Mutating an antibody Fv against an archaeal thioredoxin domain-containing protein

The target was a thioredoxin domain-containing protein from Archaea: MTLETLAPAADLDADAFDESVLAALTADDFVFKVWGGDWCGDCQRQLPEFGAALAAAGVPDDHIEAYPVTKGSDGKEGELVEAYGVELIPTVVVESPDGEELARFVEEEDASIAEFLAERLADVEATA

The starting Fv, numbered sequentially along each chain, was: VH: EVQLVQSGAEVKKPGASVKVSCKASGYTFTYFPMHWVRQAPGQGLEWIGYIWVANRVTTYRRKFQGRVTMTADTSTSTVYMELSSLRSEDTAVYYCARPDESDDYTNLAYWGQGTLVTVSS VL: DVQVTQSPSSLSASVGDRVTITCRSSQSLLSSDGQNYVSWYLHKPGKAPQLLIYENSKRASGVPDRFSGSGSGTDFTLTISSLQPEDFATYYCQQDYDNEWTFGQGTKVEIK

Predicted complex (target, then binder):
């Protein structure tokens, strides 16, 4: 299963992103679980930039897991939506290598997906 | 104001190719897909496919797969649709169209003026 | 792929008439959250198509309230409650339930 909206934005390279944001995304061997829909406006606006951030940071493809949700369900139908409590899209969950949830982005925030997660991941490292 | 302005009419021979342009303005070009729809004389509307401008990913209706190519140039805010191996049945008005800003992009709210492509011997 | 078929192919009507156009889908367009993925367009010769209704029953911005959509599953109806002179046009239903969008063959509404 794939999300076309998660494919990296073509015109955004590493220079488009804050180096500290990119560094935070690869501070460990994180797994990024992404719930979205190619039909979804919030996903269409946000996931291409996030895909570009992941590529610029050098996150391996096998650490990026795409979970399409059923059109019109608003995140309520799809693989693992119940297990992860996904109710809105896009939703991005960042897990440690041993499967612990470290951060979560839901639908829309005051910052980009990458910036929001980077800030949360920096907080987790500071307290660990 | 959202505007989609297309290139002018084209006359082509069978076997040739045509490339139609669609220049967008009045919105953030990379935030929306661009669809292409055509109407042959005496026929209804026919969806051809779309391009996701931000990452250039394309989806084409199966009957056009292998003959259509959609591209985007973000420096000029222009989408192109190229149709190859033209046949007389490809004579149509070709439209570019974009969904509205609503949640699901379930519609085509903004349309270009159309480009007549005539394929004749 | 999902096909949609309209009826009638054409009709004649007078200003003030109530007009109904039906659209039938080869499979259900009803999602699990109760929404139906069908849109309606108006098209006049020499002009671009105009969106009227999306998600079965939502009117696009600026569309008069005489236009309404109804139905569910496989059977959908566009209703024009009181036909106006500018409403003589061809109408199309369109499904966007799957990745391959399809239009109905059109219904031409002509002046009687």
């Amino acid at each position: 299963m794939t999300l076309e909206t998660l494919a990296p934005a073509a015109d955004l390279d590493a220079d488009a992103f804050d180096e500290s944001v990119l560094a935070a995304l690869t501070a460990d061997d994180f797994v990024f679980k992404v719930w979205g829909g190619d039909w979804c406006g919030d996903c269409q606006r946000q996931l291409p930039e996030f895909g570009a951030a992941l590529a610029a940071a050098g996150v391996p493809d096998d650490h990026i897991e795409a979970y399409p949700v059923t059109k019109g369900s608003d995140g309520k139908e799809g693989e693992l939506v119940e297990a992860y409590g996904v109710e809105l899209i896009p939703t991005v969950v960042v897990e440690s290598p041993d499967g612990e949830e470290l951060a979560r982005f839901v639908e829309e925030e005051d910052a980009s997906i990458a910036e929001f997660l980077a800030e949360r991941l920096a907080d987790v490292e500071a307290t660990a | 104001e959202v505007q989609l302005v297309q290139s002018g009419a084209e006359v082509k021979k069978p076997g040739a190719s045509v490339k139609v342009s669609c220049k967008a303005s009045g919105y953030t070009f990379t935030y929306f897909p661009m669809h292409w729809v055509r109407q042959a004389p005496g026929q209804g509307l026919e969806w051809i496919g779309y391009i996701w401008v931000a990452n250039r990913v394309t989806t084409y209706r199966r009957k056009f797969q292998g003959r259509v190519t959609m591209t985007a140039d973000t420096s000029t805010s222009t989408v192109y649709m190229e149709l190859s191996s033209l046949r007389s049945e490809d004579t149509a008005v070709y439209y570019c169209a974009r969904p509205d800003e609503s949640d699901d992009y379930t519609n085509l709210a903004y349309w270009g003026q159309g480009t007549l492509v005539t394929v004749s011997s | 792929d999902v096909q949609v078929t309209q009826s009638p192919s054409s009709l004649s009507a007078s200003v003030g008439d109530r007009v109904t156009i039906t659209c039938r889908s080869s499979q259900s367009l009803l999602s699990s959250d109760g929404q139906n993925y069908v849109s309606w367009y108006l098209h006049k010769p020499g002009k671009a198509p105009q969106l009227l209704i999306y998600e079965n029953s939502k009117r696009a911005s600026g569309v008069p309230d005489r236009f309404s959509g109804s139905g569910s599953g496989t059977d959908f109806t566009l209703t024009i409650s009181s036909l106006q002179p500018e409403d003589f046009a061809t109408y199309y239903c369109q499904q966007d339930y799957d990745n391959e969008w399809t239009f109905g063959q059109g219904t031409k509404v002509e002046i009687k």

Every structure and outcome here reflects a computer prediction of the interface, and none was measured at the bench.

1. VH N55M with VH T58Y ranked far lower than the starting design, which remained the incumbent. VH N55, in CDR-H2, had hydrogen-bonded to the backbone of target E4 and A7, while VH T58 had no steady contact. The mutant could not be placed reliably. Methionine lacks asparagine's hydrogen-bonding amide, a plausible cause, though the two mutations were not separated.

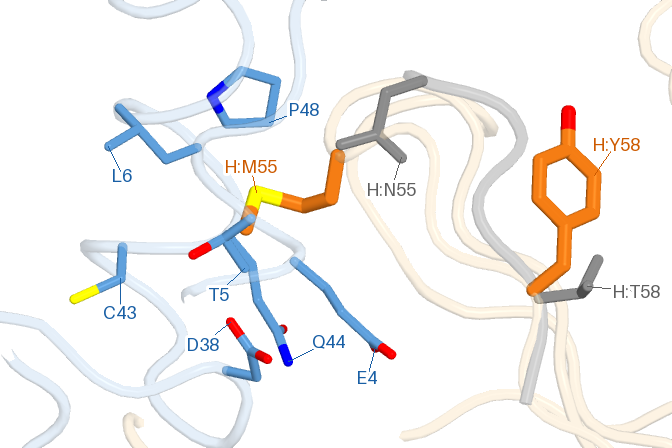
VH N55M and T58Y are overlaid on the earlier pose near target E4, T5 and Q44, with old side chains gray, new ones orange and target residues blue. Dashes in these pictures mark polar contacts in a single prediction; only those that persist from model to model count as bonds in the text.

2. VL Y37E was predicted to be harmful. This CDR-L1 tyrosine had rested against target K71 and G72 and hydrogen-bonded to the G72 backbone. Glutamate might seem a natural partner for lysine, but no dependable pose emerged, suggesting that charge could not replace the ring and hydroxyl.

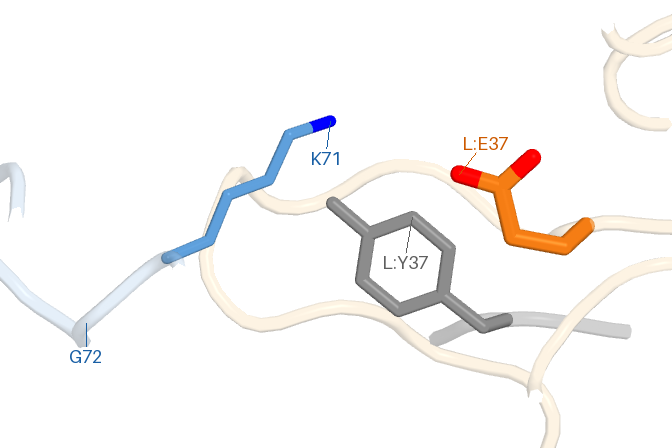
VL Y37E is shown beside target K71 and G72.

3. With VH R56N, predicted binding was weaker. The CDR-H2 arginine had touched target A10 and formed a salt bridge with target D11. The mutant's placement was uncertain, so either the lost charge pair or a poor fit of asparagine in this loop could have been responsible.

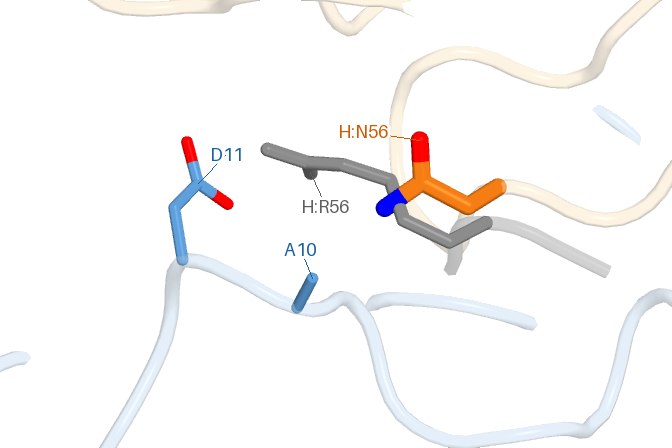
VH R56N is shown beside target A10 and D11.

4. VH A54Y with VH Y105F ranked lower. VH A54, in CDR-H2, had sat against target P48 and shared a backbone hydrogen bond with target A10. VH Y105, in CDR-H3, had lain against target G41 and Q44 and hydrogen-bonded to target R45. Without a trustworthy pose, added bulk and the missing hydroxyl both remained possible causes.

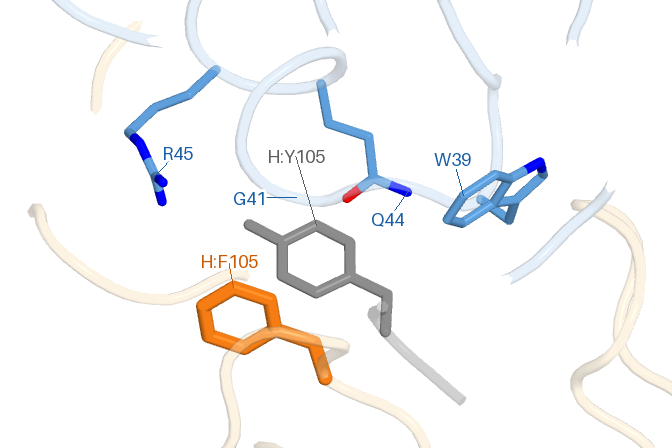
VH Y105F appears with target W39, G41, Q44 and R45.

5. VH A54I was predicted to be harmless but no improvement, so the incumbent stayed. Isoleucine kept the backbone bond to target A10 and the contact with P48, and also reached target A9. That gain may have been offset as VH Y31 lost target R45 and VH W52 lost target T5.

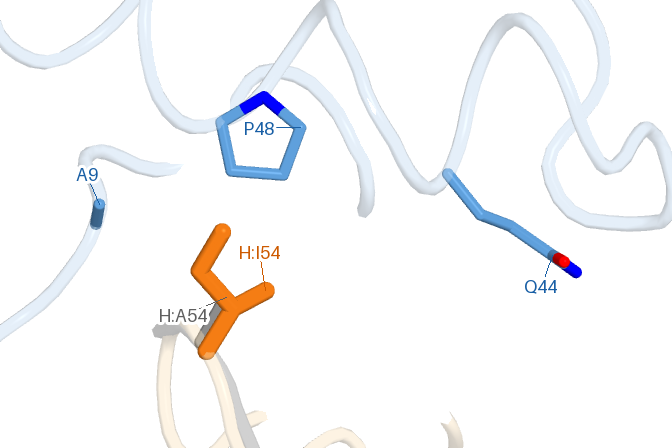
VH A54I appears with target A9, Q44 and P48.

6. VH N107Y ranked higher and became the incumbent. Neither residue at this CDR-H3 position made steady contact with the target, and VH D103 lost its backbone bond to target G41. The contacts did not explain the gain, though tyrosine may have supported the loop from within the antibody.

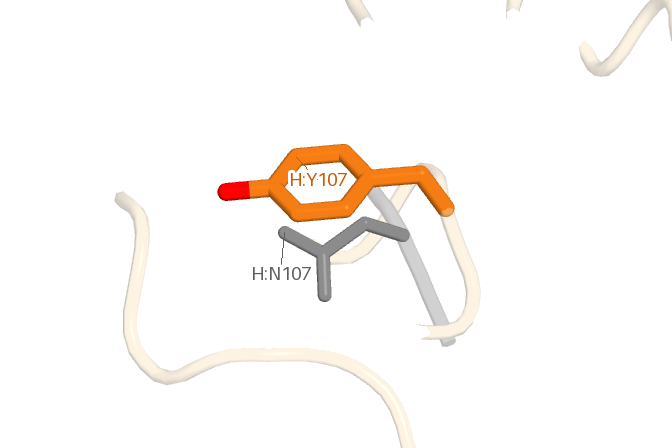
VH N107Y is shown with no target residue close enough to draw.

7. With VH W52L and VH R56G, the modelled interface improved, and both CDR-H2 mutations were carried forward. In the incumbent, the tryptophan had hydrogen-bonded to target E4 and touched D38 and Q44, whereas leucine settled against target T5 and Q44. Glycine gave up the contact with target A10 and the salt bridge to D11, so that bridge was dispensable in this setting. A smaller side chain at VH 52 or a more pliable backbone at VH 56 may have seated the loop better.

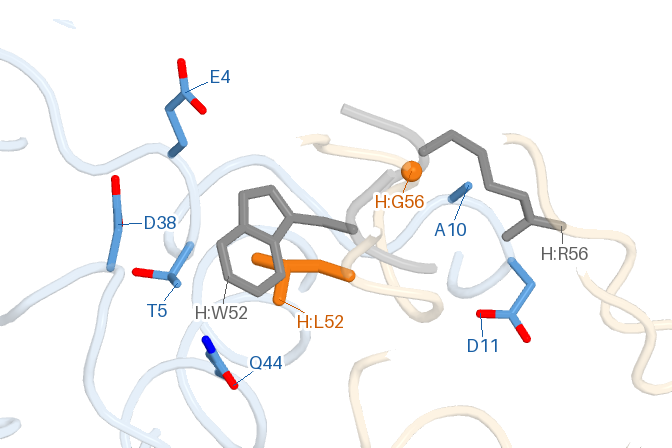
VH W52L and R56G are shown among target E4, T5, A10, D11, D38 and Q44.

8. VH A54V with VH D104Y was expected to hurt. Valine kept alanine's contacts and added target A9. In CDR-H3, where aspartate had only grazed the target, tyrosine met target W39 and G72 and hydrogen-bonded to D74. However, VL S32 lost its bond to target G72, VL Y37 lost target K71, and VH N55 lost target P48. The new contacts may have come at their neighbors' expense.

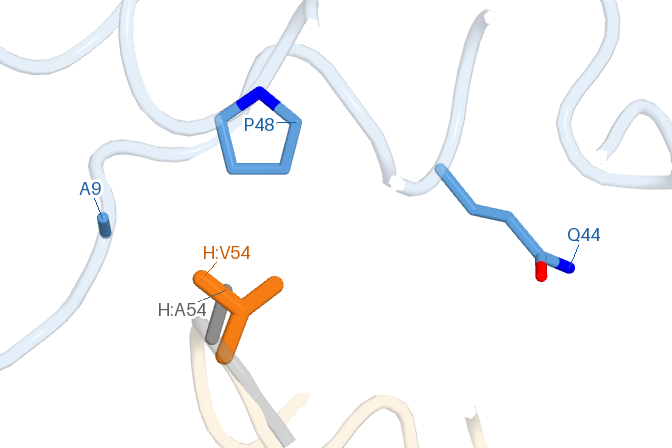
VH A54V is drawn with target A9, Q44 and P48.

9. VH L52F with VL S31D made predicted binding much weaker. Phenylalanine kept target T5 and Q44 and added E4 and D38. The CDR-L1 aspartate touched target K71 and bonded to the backbone of target G72, a residue serine had merely brushed. These richer contacts did not explain the drop, although crowding or the cost of burying a charge might.

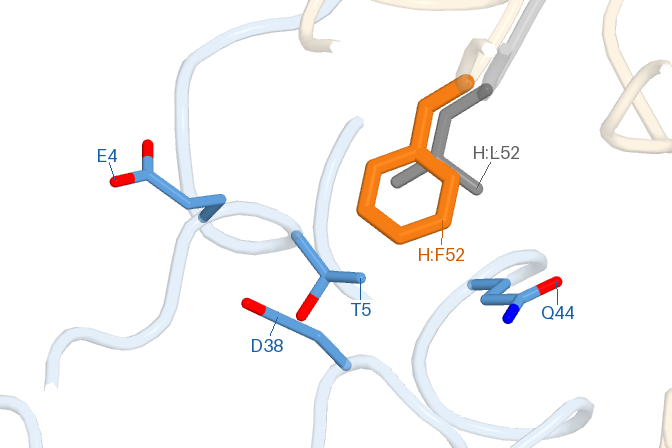
VH L52F is drawn with target E4, T5, D38 and Q44.

10. VH A54F with VH N55I ranked far lower. The original pair had lain against target P48 and hydrogen-bonded to the target backbone at E4, A7 and A10, and the mutant found no convincing pose. Isoleucine cannot make the amide's bonds, and phenylalanine may have been too large for so close an approach.

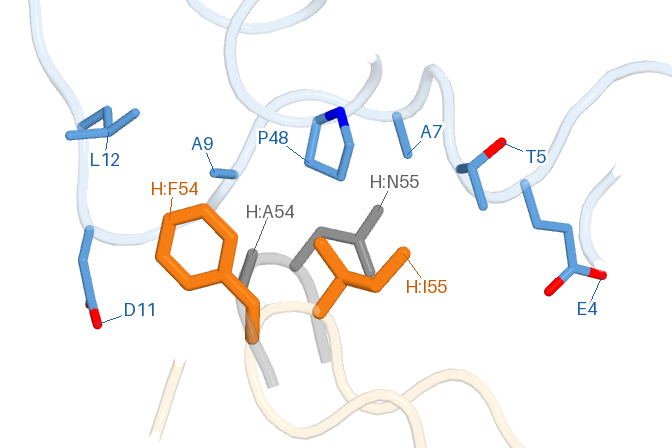
VH A54F and N55I are shown near target E4, A7, A9 and P48.

11. With VH F32G and VH Y105F, the modelled interface deteriorated. VH 32, in CDR-H1, had no steady contact before or after. VH F105 stayed against target G41 and Q44 and added R45, while VL S32 lost its bond to target G72 and VL Y37 lost target K71. Glycine may have loosened its loop, or the tyrosine hydroxyl may have mattered.

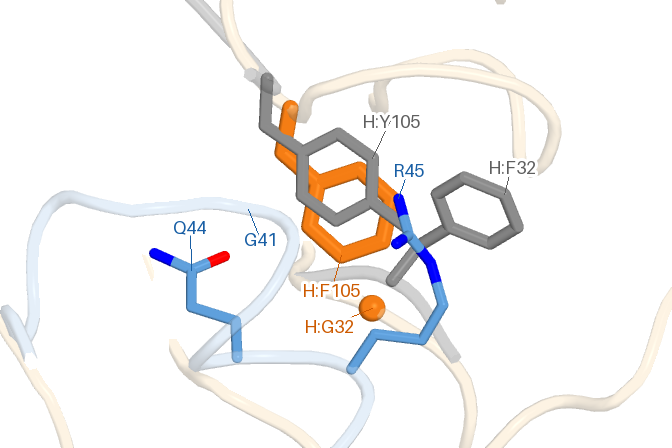
VH F32G and Y105F appear with target G41, Q44 and R45.

12. VH D100P with VL V38L was predicted to be helpful, giving a new incumbent. Neither position, in CDR-H3 and CDR-L1 respectively, held a steady target contact before or after. Elsewhere, target E4 gained hydrogen bonds from VH Y50 and T59 and contact with VH L52, while some contacts to target Q44, P48 and G72 lapsed. The benefit was probably indirect, perhaps from proline stiffening its loop or leucine adjusting the internal packing.

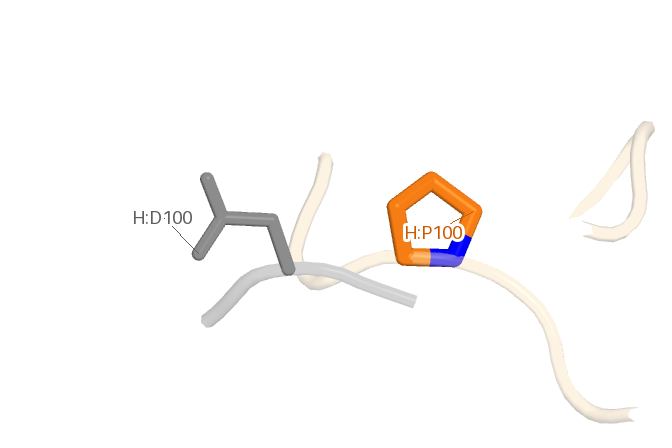
VH D100P is shown with no target residue within drawing range.

13. VH Y105F with VL D96H was expected to hurt badly. Phenylalanine retained tyrosine's backbone bond to target W39 and its contacts with G41 and Q44. In CDR-L3, histidine replaced the salt bridge to target K71 with a backbone hydrogen bond. Although VH D104 then paired with that lysine, VH Y50 and T59 lost target E4. Removing the VL aspartate seemed the likelier cause, but it was not tested alone.

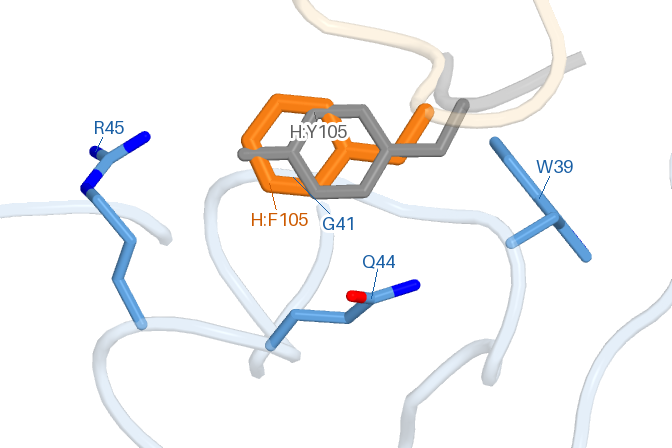
VH Y105F is drawn beside target W39, G41, Q44 and R45.

14. VH Y31D ranked lower. Both residues at this CDR-H1 position leaned on target R45, but aspartate formed no salt bridge despite its complementary charge. VL D96 also lost its bridge to target K71, and VH D103 came near the like-charged target D42. A broad ring may have suited the arginine better than a short acid.

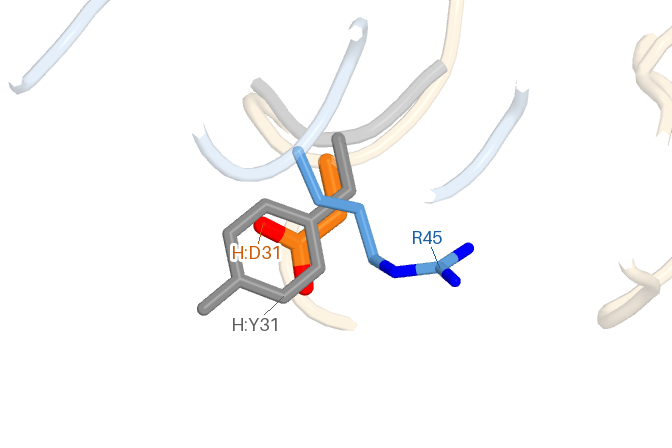
VH Y31D is shown beside target R45.

15. For VH A54Y alone, predicted binding was much weaker. Tyrosine kept target P48 and reached E49 and A52, but forfeited the backbone bond to target A10. VH Y50 and L52 also lost target E4, and VH D103 approached the acidic target residues D42 and E108. The ring probably pushed CDR-H2 out of register, which would fit the earlier designs with aromatics here.

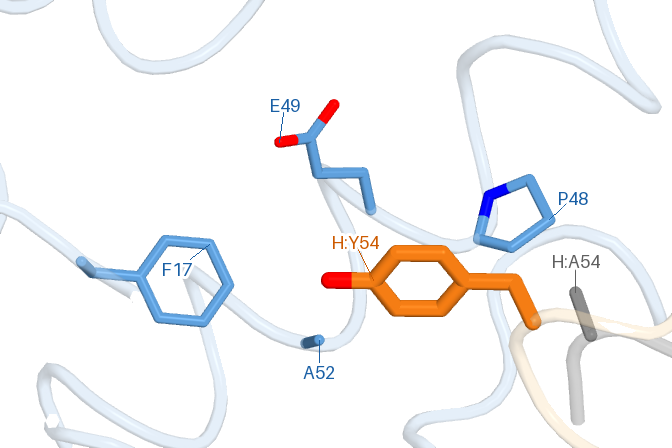
VH A54Y is shown among target F17, P48, E49 and A52.

16. VH E101D with VL K58N left the ranking essentially unchanged, and neither was kept. These CDR-H3 and CDR-L2 positions had no steady target contact in either form, which may explain their tolerance. VH D103 again neared target D42, so that proximity alone seemed to cost little.

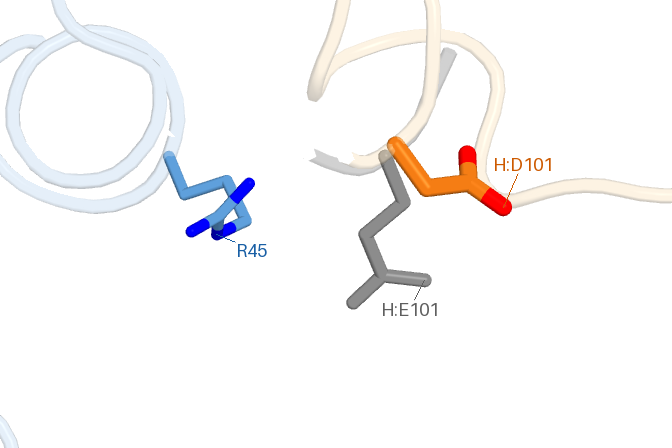
VH E101D is drawn with target R45.

17. VH F32S with VH P33N was predicted to be harmful. In CDR-H1, serine lost phenylalanine's faint touch on target Q44, and asparagine exchanged proline's packing against that glutamine for a hydrogen bond. VH Y50 and T59 lost target E4, and VH Y105 lost its backbone bond to target W39. The ring, the rigid proline or both may have helped position the neighboring loops.

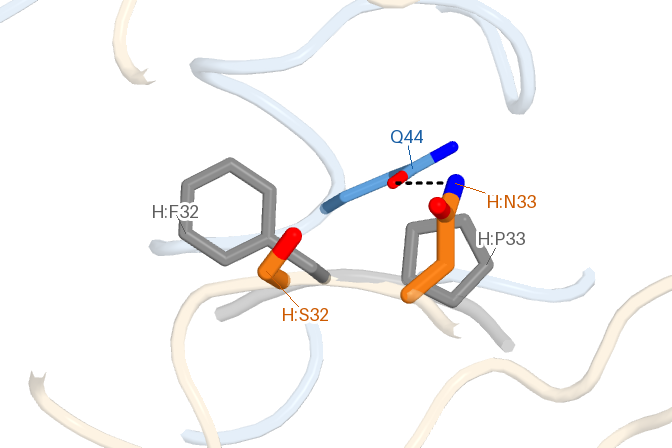
VH F32S and P33N appear with target Q44.

The best overall was design 12, which carried VH W52L, R56G, D100P and N107Y together with VL V38L. It ranked far higher than the start, and its interface was predicted with confidence.

Its sequence was: VH: EVQLVQSGAEVKKPGASVKVSCKASGYTFTYFPMHWVRQAPGQGLEWIGYILVANGVTTYRRKFQGRVTMTADTSTSTVYMELSSLRSEDTAVYYCARPPESDDYTYLAYWGQGTLVTVSS VL: DVQVTQSPSSLSASVGDRVTITCRSSQSLLSSDGQNYLSWYLHKPGKAPQLLIYENSKRASGVPDRFSGSGSGTDFTLTISSLQPEDFATYYCQQDYDNEWTFGQGTKVEIK

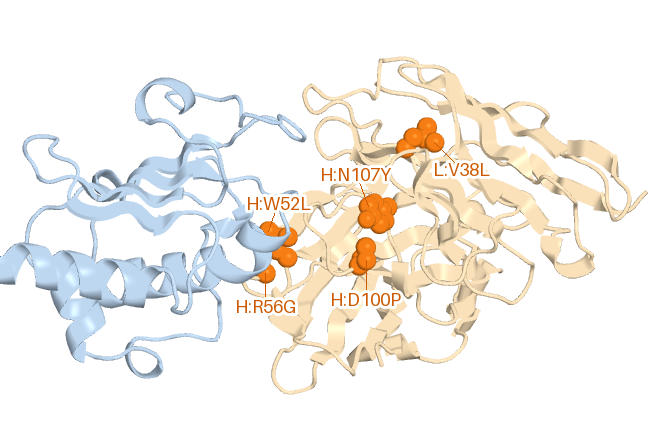
The whole final complex is shown with the target pale blue, the binder pale orange and the side chains that differ from the start as orange spheres.

Against this target, the predictions favored a compact CDR-H2 lying close to the target backbone. That meant alanine at VH 54 (with isoleucine tolerated) bonded through its backbone to target A10, and an amide at VH 55 bonded to target E4 and A7. Hydroxyl-bearing VH Y50 and T59 and aliphatic VH L52 and V57 surrounded target E4, while framework VH T74 bonded to target D11.

Elsewhere, they favored tyrosines at VH 31 against target R45, at VH 105 against target G41 and Q44, and at VL 37 against target G72. Proline at VH 33 met target Q44, and an acid at VL 96 paired with target K71. Positions without steady contact also mattered, namely VH Y107 and the combination of VH P100 with VL L38.

The predictions argued against aromatics at VH 54 and acids at VH 31 or VL 37. On the less certain evidence of paired mutations, they also discouraged hydrophobic replacements for VH N55, phenylalanine at VH 52 or 105, small residues at VH 32 and loss of the VL 96 charge. Extra contacts alone did not raise a design's rank, and preserving the close fit of CDR-H2 appeared to matter more.